# Designing a minibinder against a Clostridium DUF3846 domain-containing protein

This site on a DUF3846 domain-containing protein from Clostridium posed a problem of mixed chemistry. Nonpolar side chains lay among charged residues and loops with backbone groups available for hydrogen bonding, and a 63-residue helical minibinder had to accommodate them all. All structures and outcomes here were computed from models of the interface, not measured.

Target sequence: MNVIVVKTNDTYQIVNINNDYRELQNIVGGLIEPVHPTIAYQTEMLLPGTLFIVDEEGLLKEKALNKFGTVLYNGNALNYYPIVGDLILIAETIHMEDFRGLTDEEIDQFKVRLKAFGIKEVSTDGKED

Starting binder: LSPFFELFAKAIREAIELVDEHRDKSAEEIIRIFQERNPGDSERMRQDAAAMIHIFHADAQRQ

A model of the two together, with the target as the first chain:
């Protein structure tokens, strides 16, 4: 399945992984926490049926700020909660019973959002887009 | 994309740039500069940008 990893250095990468919690944990570097921020759907920053995953203990581990994730979570000024560490843009099935990979259309739409925030794509050979 | 999203994305990019450019200033001073550059912003947009400037400024001070 295809997912987008958004890194704390303001880059992103499309990666193909198995639908396996252990692969998700390896990417975030800890136990996974799925996040469904209401404001991100209202502002159209997250697509319907999509979410992001972070390290559940990222703040305790003092991970670096994820600017994109922080914007996704705090688009409304009511709560100043930093999102830290690398995050995964991914989707869920109806009723949130399982994860699924992003479609090509969902990836293209997220690329538009990421580019609008100045997050640059890193290719599989490490070149910056 | 909706016109709201485009305005929000532009505002957040400007906030990031101002924090990086003005690392020697307080968050409140950077917020004032942001608001002076964007006098037509809604109250919601001003509040959202101010919140992000506080977060980005605090992160920049830790580095």
């Amino acid at each position: 399945m295809n997912v987008i990893v958004v890194k704390t250095n303001d880059t992103y990468q499309i990666v193909n992984i198995n639908n396996d919690y252990r692969e998700l944990q390896n990417i975030v570097g800890g136990l996974i926490e799925p996040v469904h921020p209401t404001i991100a759907y209202q502002t159209e920053m997250l697509l319907p049926g999509t979410l992001f995953i972070v390290d559940e203990e990222g703040l305790l581990k003092e991970k670096a700020l994820n600017k994109f994730g922080t914007v996704l979570y705090n688009g409304n000024a009511l709560n100043y909660y930093p999102i830290v560490g690398d995050l995964i843009l991914i989707a869920e099935t109806i009723h949130m019973e399982d994860f699924r990979g992003l479609t090509d259309e969902e990836i293209d739409q997220f690329k538009v959002r990421l580019k609008a925030f100045g997050i640059k794509e890193v290719s599989t050979d490490g070149k910056e887009d | 994309l909706s016109p709201f999203f485009e305005l929000f994305a532009k505002a957040i990019r400007e906030a990031i740039e101002l924090v990086d450019e003005h690392r020697d200033k307080s968050a409140e001073e950077i917020i004032r500069i942001f608001q002076e550059r964007n006098p037509g912003d809604s109250e919601r947009m001003r509040q959202d940008a101010a919140a992000m400037i506080h977060i980005f400024h605090a992160d920049a001070q830790r580095q």

On the binder's helix 1, Phe5, Phe8, Ala9 and Ile12 gathered around target Phe117. On helix 3, Ile55, Phe56 and Asp59 met target Leu65. Each mutant was made from, and compared with, the baseline, meaning the best design up to that point.

## 1. F8T, R13M and A51R

Together, F8T, R13M and A51R gave a predicted loss and were dropped. Binder Phe8 had lain against target Met45, Val71, Gly75 and Phe117, while Arg13 hydrogen-bonded to the backbone of target Ala116 and Ala51 touched target Tyr80. The mutant could not be placed reliably. Threonine may have left a nonpolar patch poorly covered, but no edit was isolated.

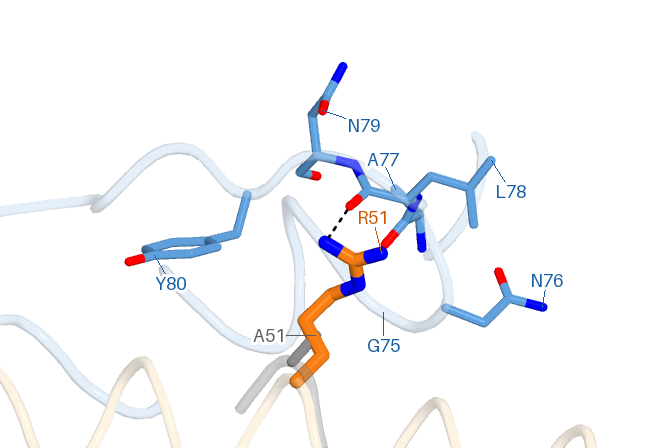
A51R near target Gly75 to Tyr80, with the old side chain in gray, the new one in orange and target residues in blue. Only one of the repeated predictions is pictured each time, with dashes for its possible hydrogen bonds; the text goes by what most predictions agree on, which may be fewer bonds.

## 2. F5Y, F8L and D59A

With F5Y, F8L and D59A, the modelled interaction got weaker, so the baseline stood. Binder Phe5 had contacted target Met45, Arg113, Ala116 and Phe117. The mutant gave that ring a hydroxyl, removed the neighbouring ring at position 8 and shortened a side chain beside target Leu65. Its position was too uncertain to show which mattered.

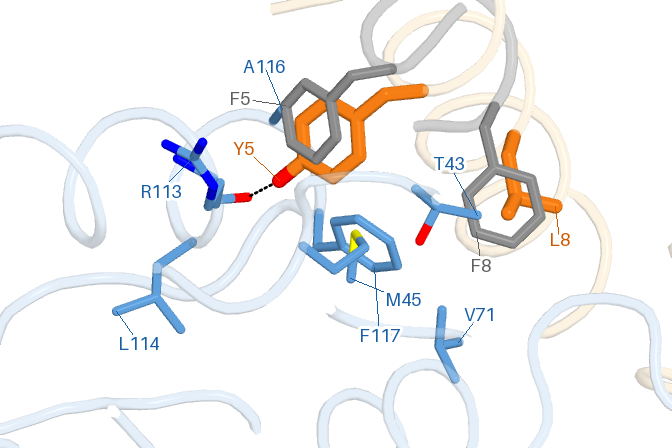
F5Y and F8L with target residues including Met45, Val71 and Phe117.

## 3. R13I

R13I left the modelled interaction about the same and was not adopted. The binder's arginine had rested on target Ala116 and Phe117 and donated a hydrogen bond that an isoleucine side chain cannot make. That bond was perhaps dispensable, although the new contacts were unresolved.

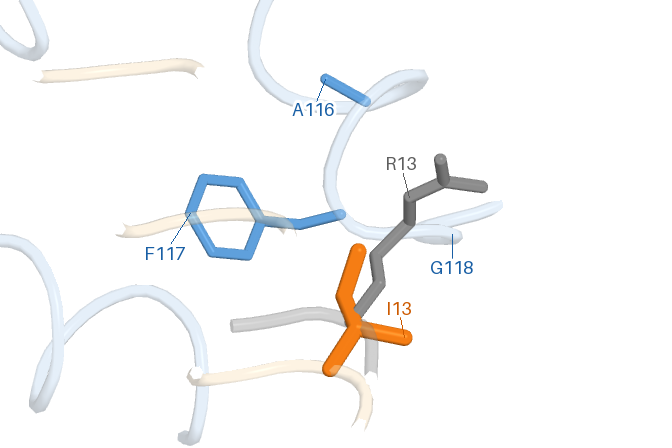
R13I beside target Ala116, Phe117 and Gly118.

## 4. F5D, R13K and M52I

F5D, R13K and M52I produced a predicted loss, and none was kept. No dependable arrangement emerged. Aspartate plausibly suited the surface of target Met45 and Phe117 poorly, since burying a charge is costly. However, the mutant also altered binder Arg13 and put a branched side chain where Met52 had reached target Val71 and Asn74.

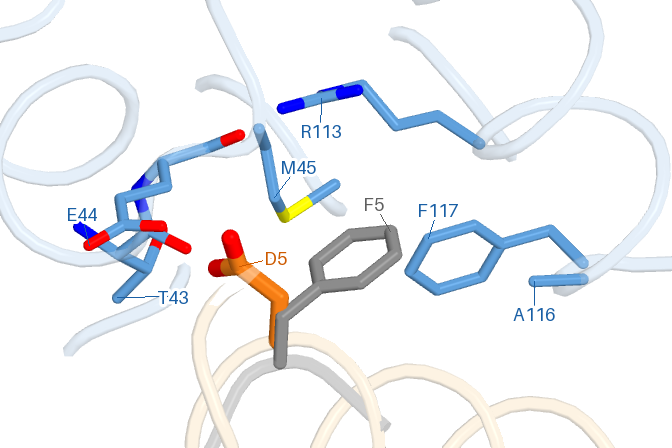
F5D, laid onto the earlier design's pose, near target Met45, Arg113 and Phe117.

## 5. E6Y and Q47L

E6Y and Q47L brought a predicted gain, and this mutant became the baseline. Neither original residue had steadily touched the target. Tyr6 on helix 1 now grazed target Val112, and Leu47 on helix 3 grazed target Ala77.

Binder Leu1 moved from target Val112 to Glu44 and Arg113, Ser2 gained a backbone hydrogen bond to target Glu44, and Phe8 lost target Met45. With such slight contacts at the edited positions, the benefit may have been indirect.

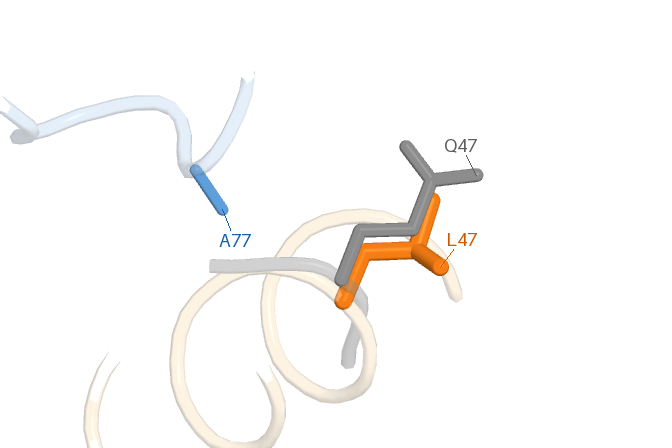
Q47L beside target Ala77.

## 6. I16P

I16P made the modelled interaction much weaker and was discarded. Binder Ile16 had leaned on target Lys67, whose side chain offers a nonpolar stretch below its charge. Proline lacks the backbone hydrogen needed within a helix and probably distorted helix 1, though there was no trustworthy complex to confirm this.

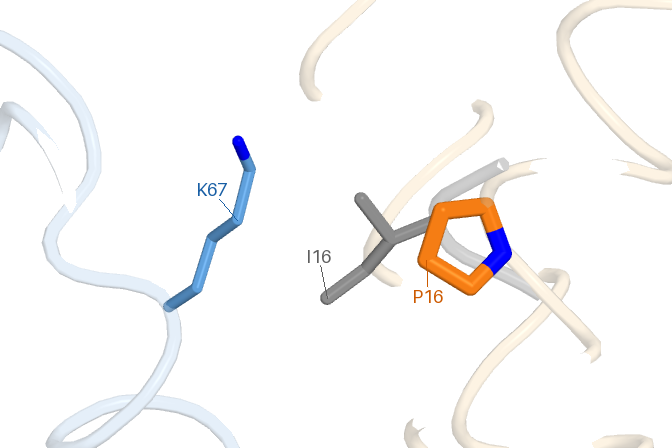
I16P beside target Lys67.

## 7. L1E and F5D

The pair L1E and F5D caused a large predicted loss, leaving the baseline in place. Binder Leu1 had touched target Glu44 and Arg113, and Phe5 had covered target Met45 and Phe117. The new contacts were uncertain, but two carboxylates could have sacrificed nonpolar packing and repelled target Glu44.

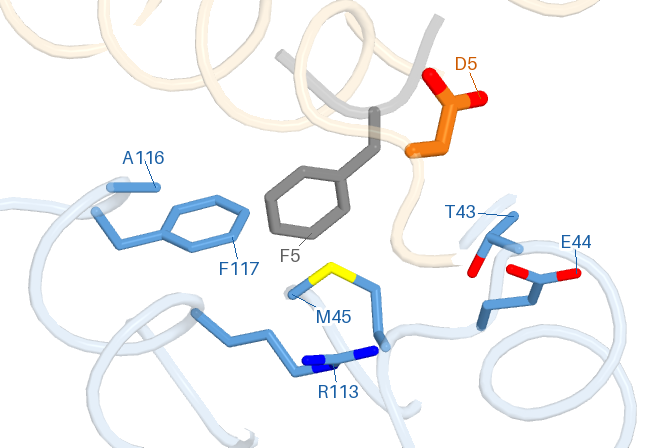
F5D with target residues including Glu44, Met45 and Phe117.

## 8. S2N and A9R

After S2N and A9R, the modelled interaction was far weaker, and both were dropped. Binder Ser2 had hydrogen-bonded to target Glu44, while Ala9 sat against target Ala116 and Phe117. Arginine may not have fitted where a methyl group had, and asparagine may have disturbed the bonding. The prediction was too uncertain to separate these ideas.

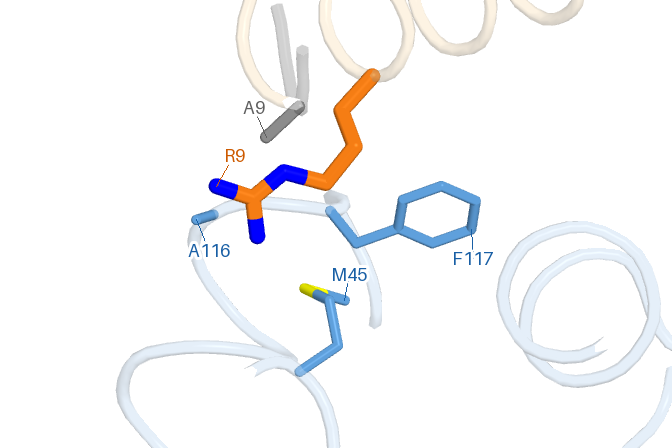
A9R near target Met45, Ala116 and Phe117.

## 9. F8V and R44N

F8V with R44N led to a predicted loss and was set aside. Where binder Phe8 had spanned target Val71, Gly75 and Phe117, valine only brushed target Met45. Binder Asn44 lacked arginine's faint contacts with target Thr43 and Asn76, and binder Leu1, Phe5 and Met52 each lost a partner. Valine seemed too short, although its effect was not isolated.

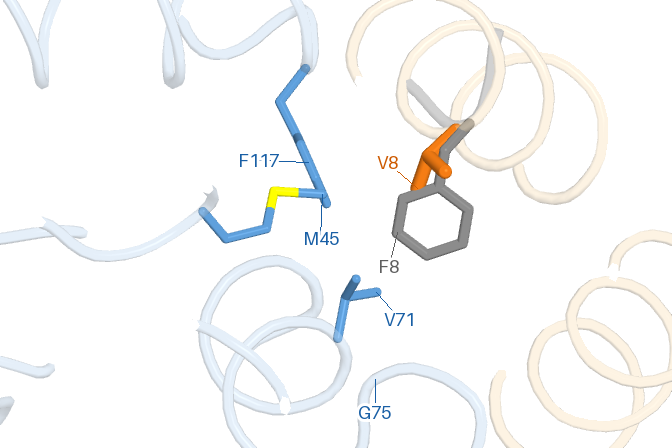
F8V with target Met45, Val71, Gly75 and Phe117.

## 10. I12V

I12V yielded a large predicted gain and entered the baseline. Binder Val12 touched target Val71 and Phe117, just as isoleucine had, so its own contacts did not explain the result.

Elsewhere, binder Phe8 exchanged target Phe117 for Met45, Arg44 hydrogen-bonded to the backbone of target Asn76, and Ala51 reached target Leu78. Contacts with target Asn74 and Thr70 lapsed. Removing one carbon may have let the helices settle more comfortably.

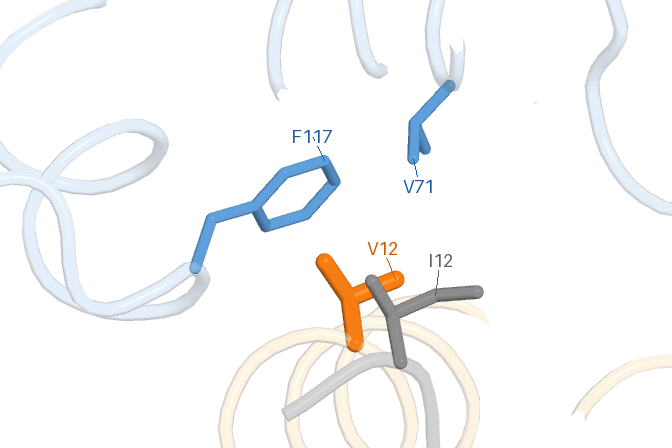
I12V beside target Val71 and Phe117.

## 11. F5Y, L47V and D48P

Combining F5Y, L47V and D48P weakened the modelled interaction greatly, and the baseline stayed. Binder Tyr5 lost target Ala116, and Leu1 and Ser2 let go of target Glu44. Val47 and Pro48 still touched target Leu78 and Asn76, respectively. Proline may have strained helix 3, or the added hydroxyl may have shifted the binder's N-terminus.

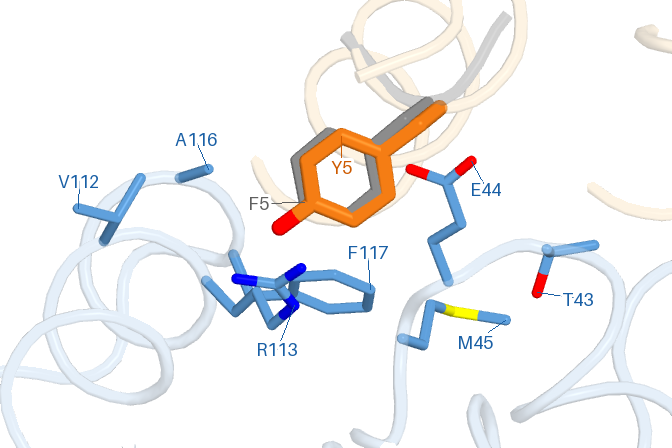
F5Y near target Glu44, Met45, Arg113, Ala116 and Phe117.

## 12. L1V and F56A

L1V and F56A resulted in a large predicted loss and were not retained. Binder Leu1 had contacted target Glu44, and Phe56 had bridged target Leu65 and Lys67. Alanine could hardly cover the same surface as that ring, a plausible cause, but both positions changed and the mutant had no reliable placement.

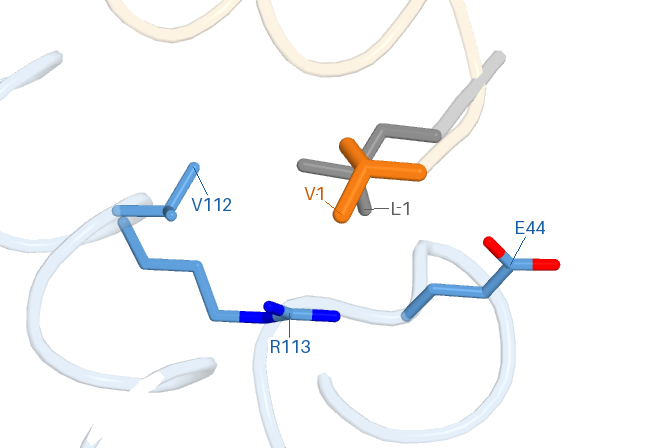
L1V with target Glu44, Val112 and Arg113.

## 13. K10I, R13Q and D59A

With K10I, R13Q and D59A, the modelled interaction became much weaker, so none was carried forward. Binder Ile10 lost lysine's marginal contact with target Ala116, while Gln13 preserved the hydrogen bond to that residue's backbone but left target Gly118. Ala59 still touched target Leu65 but could not bond to its backbone as aspartate had. That missing bond may have contributed, as may the loss of binder Ser2's backbone bond to target Glu44.

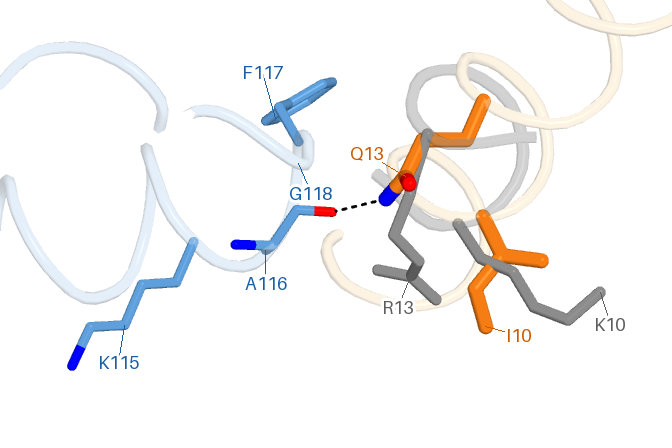
R13Q and K10I near target Lys115, Ala116, Phe117 and Gly118.

## 14. I16N and D59M

I16N and D59M gave a large predicted loss and were dropped. Binder Asn16 stayed against target Lys67 and added hydrogen bonds to it and to target Asp10. Met59 kept the packing on target Leu65 without the backbone bond, binder Ile55 left that leucine, and binder Arg44 lost its bond to target Asn76. The new hydrogen bonds, which must compete with water, apparently did not compensate.

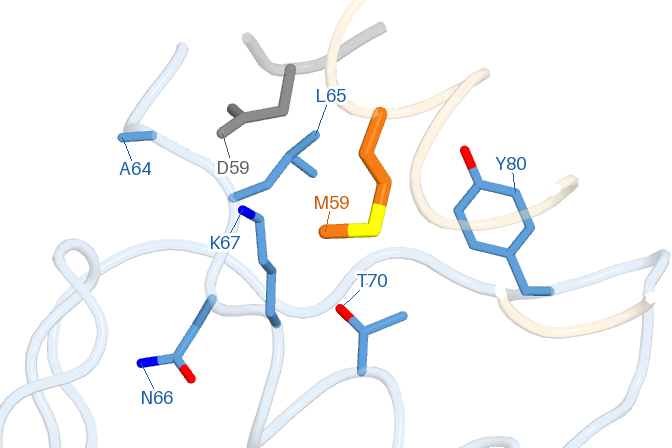
D59M with target residues including Ala64, Leu65 and Lys67.

## 15. F5Y, V12L and D48E

F5Y, V12L and D48E left the modelled interaction far weaker, and the baseline was kept. All three positions retained their partners, and Tyr5 added a hydrogen bond to the backbone of target Arg113. However, binder Leu1 and Ser2 each lost a contact with target Glu44, and Ala51 left target Leu78. Three larger side chains may have nudged the binder out of a close fit.

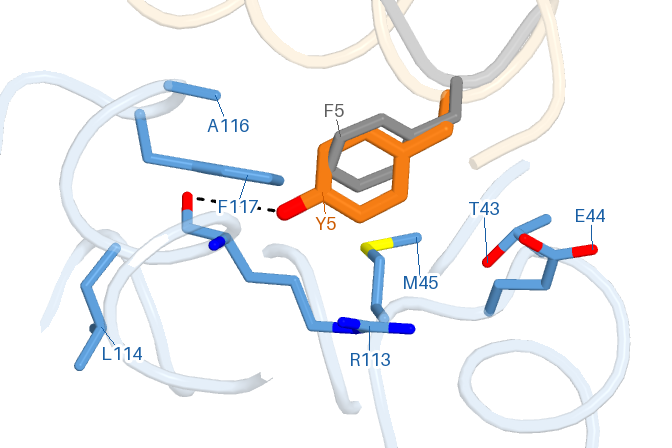
F5Y among target Met45, Arg113, Ala116 and Phe117.

## 16. L47Q, M52Y and D59E

L47Q, M52Y and D59E strengthened the modelled interaction, and all three entered the baseline. Binder Met52 had by then touched only target Tyr80. Tyrosine kept that contact, added target Thr70 and Val71, and hydrogen-bonded to the backbone of target Gly75, so both ring and hydroxyl appeared useful.

The longer Glu59 maintained the bond to target Leu65 and reached target Ala64. Restoring Gln47 loosened contact with target Leu78, and binder Arg13 lost its bond to target Ala116. The gain could not be assigned to one edit.

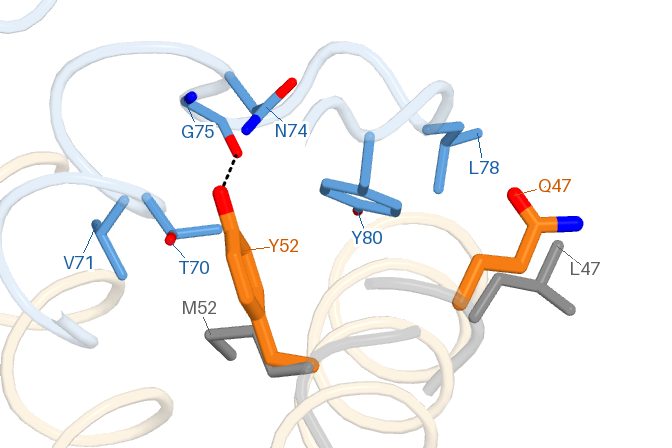
M52Y and L47Q near target Thr70, Val71, Gly75, Leu78 and Tyr80.

## 17. F56L

F56L produced a large predicted loss and was not kept. Binder Phe56 had lain across target Leu65 and Lys67, and leucine's contacts could not be established. Because leucine is also nonpolar, this single edit suggested that the ring's size or flat shape mattered.

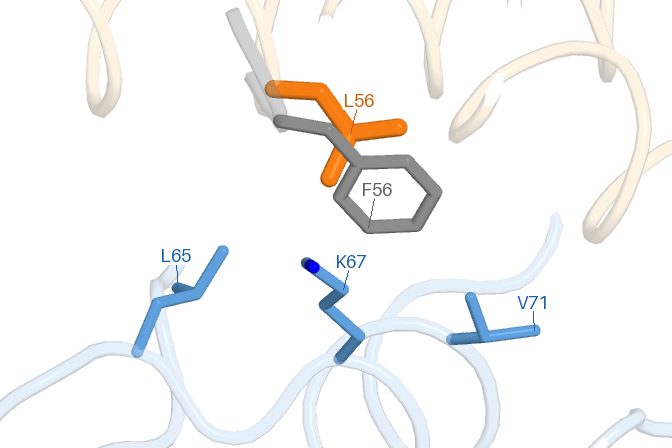
F56L beside target Leu65, Lys67 and Val71.

## 18. L1E and F56D

L1E plus F56D made the modelled interaction much weaker, and the baseline stood. The mutant's placement was uncertain. Glutamate may have repelled target Glu44, which binder Leu1 had touched. Any attraction between Asp56 and target Lys67 seemed a poor substitute for the ring's packing.

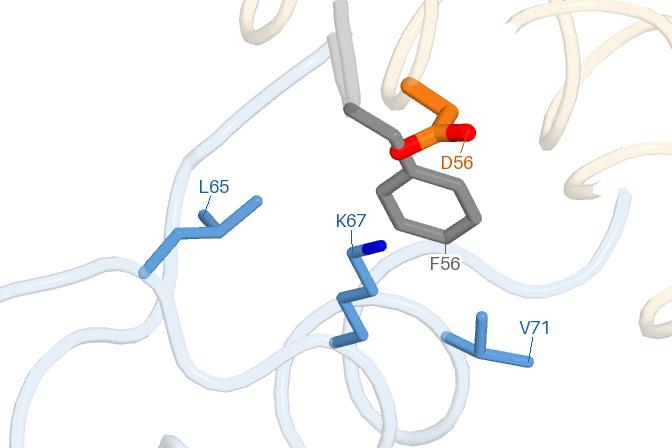
F56D with target Leu65, Lys67 and Val71.

## The resulting design

Mutant 16 was the best overall, with a confidently modelled interface and a large predicted gain over the start. It carried E6Y, I12V, M52Y and D59E, position 47 having returned to glutamine.

Final binder: LSPFFYLFAKAVREAIELVDEHRDKSAEEIIRIFQERNPGDSERMRQDAAAYIHIFHAEAQRQ

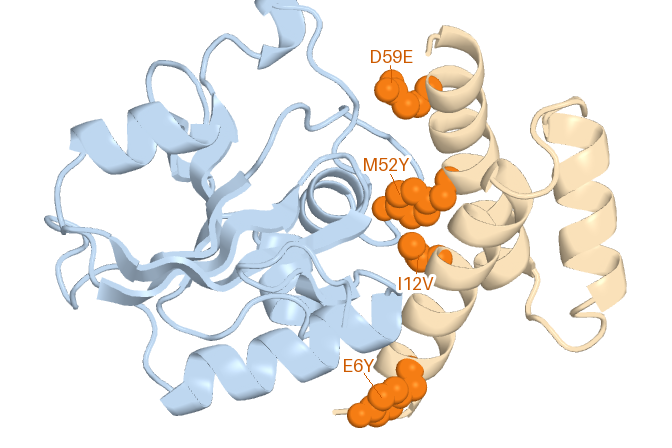
The final complex, with the target in pale blue, the binder in pale orange and side chains that differ from the start as orange spheres.

## What this target wants from a binder

On helix 1, the predictions favored phenylalanines at positions 5 and 8 beside small residues at 9 and 12, together covering target Met45, Val71, Ala116 and Phe117. Valine at 12 had the clearest support, since it was tested alone. Position 13 tolerated isoleucine, and the binder's Leu1 and Ser2 supplied contacts with target Glu44.

On helix 3, they favored Phe56 against target Leu65 and Lys67, where even leucine fell well short. Combined edits also supported tyrosine at 52 and an acidic side chain at 59, each pairing its packing with a hydrogen bond to the target backbone.

The predictions argued against proline within the helices and smaller side chains at 56. Less directly, they disfavored acids at 1 or 5, tyrosine at 5, smaller residues at 8 and added bulk at 9 or 12. Extra hydrogen bonds did not guarantee a predicted gain.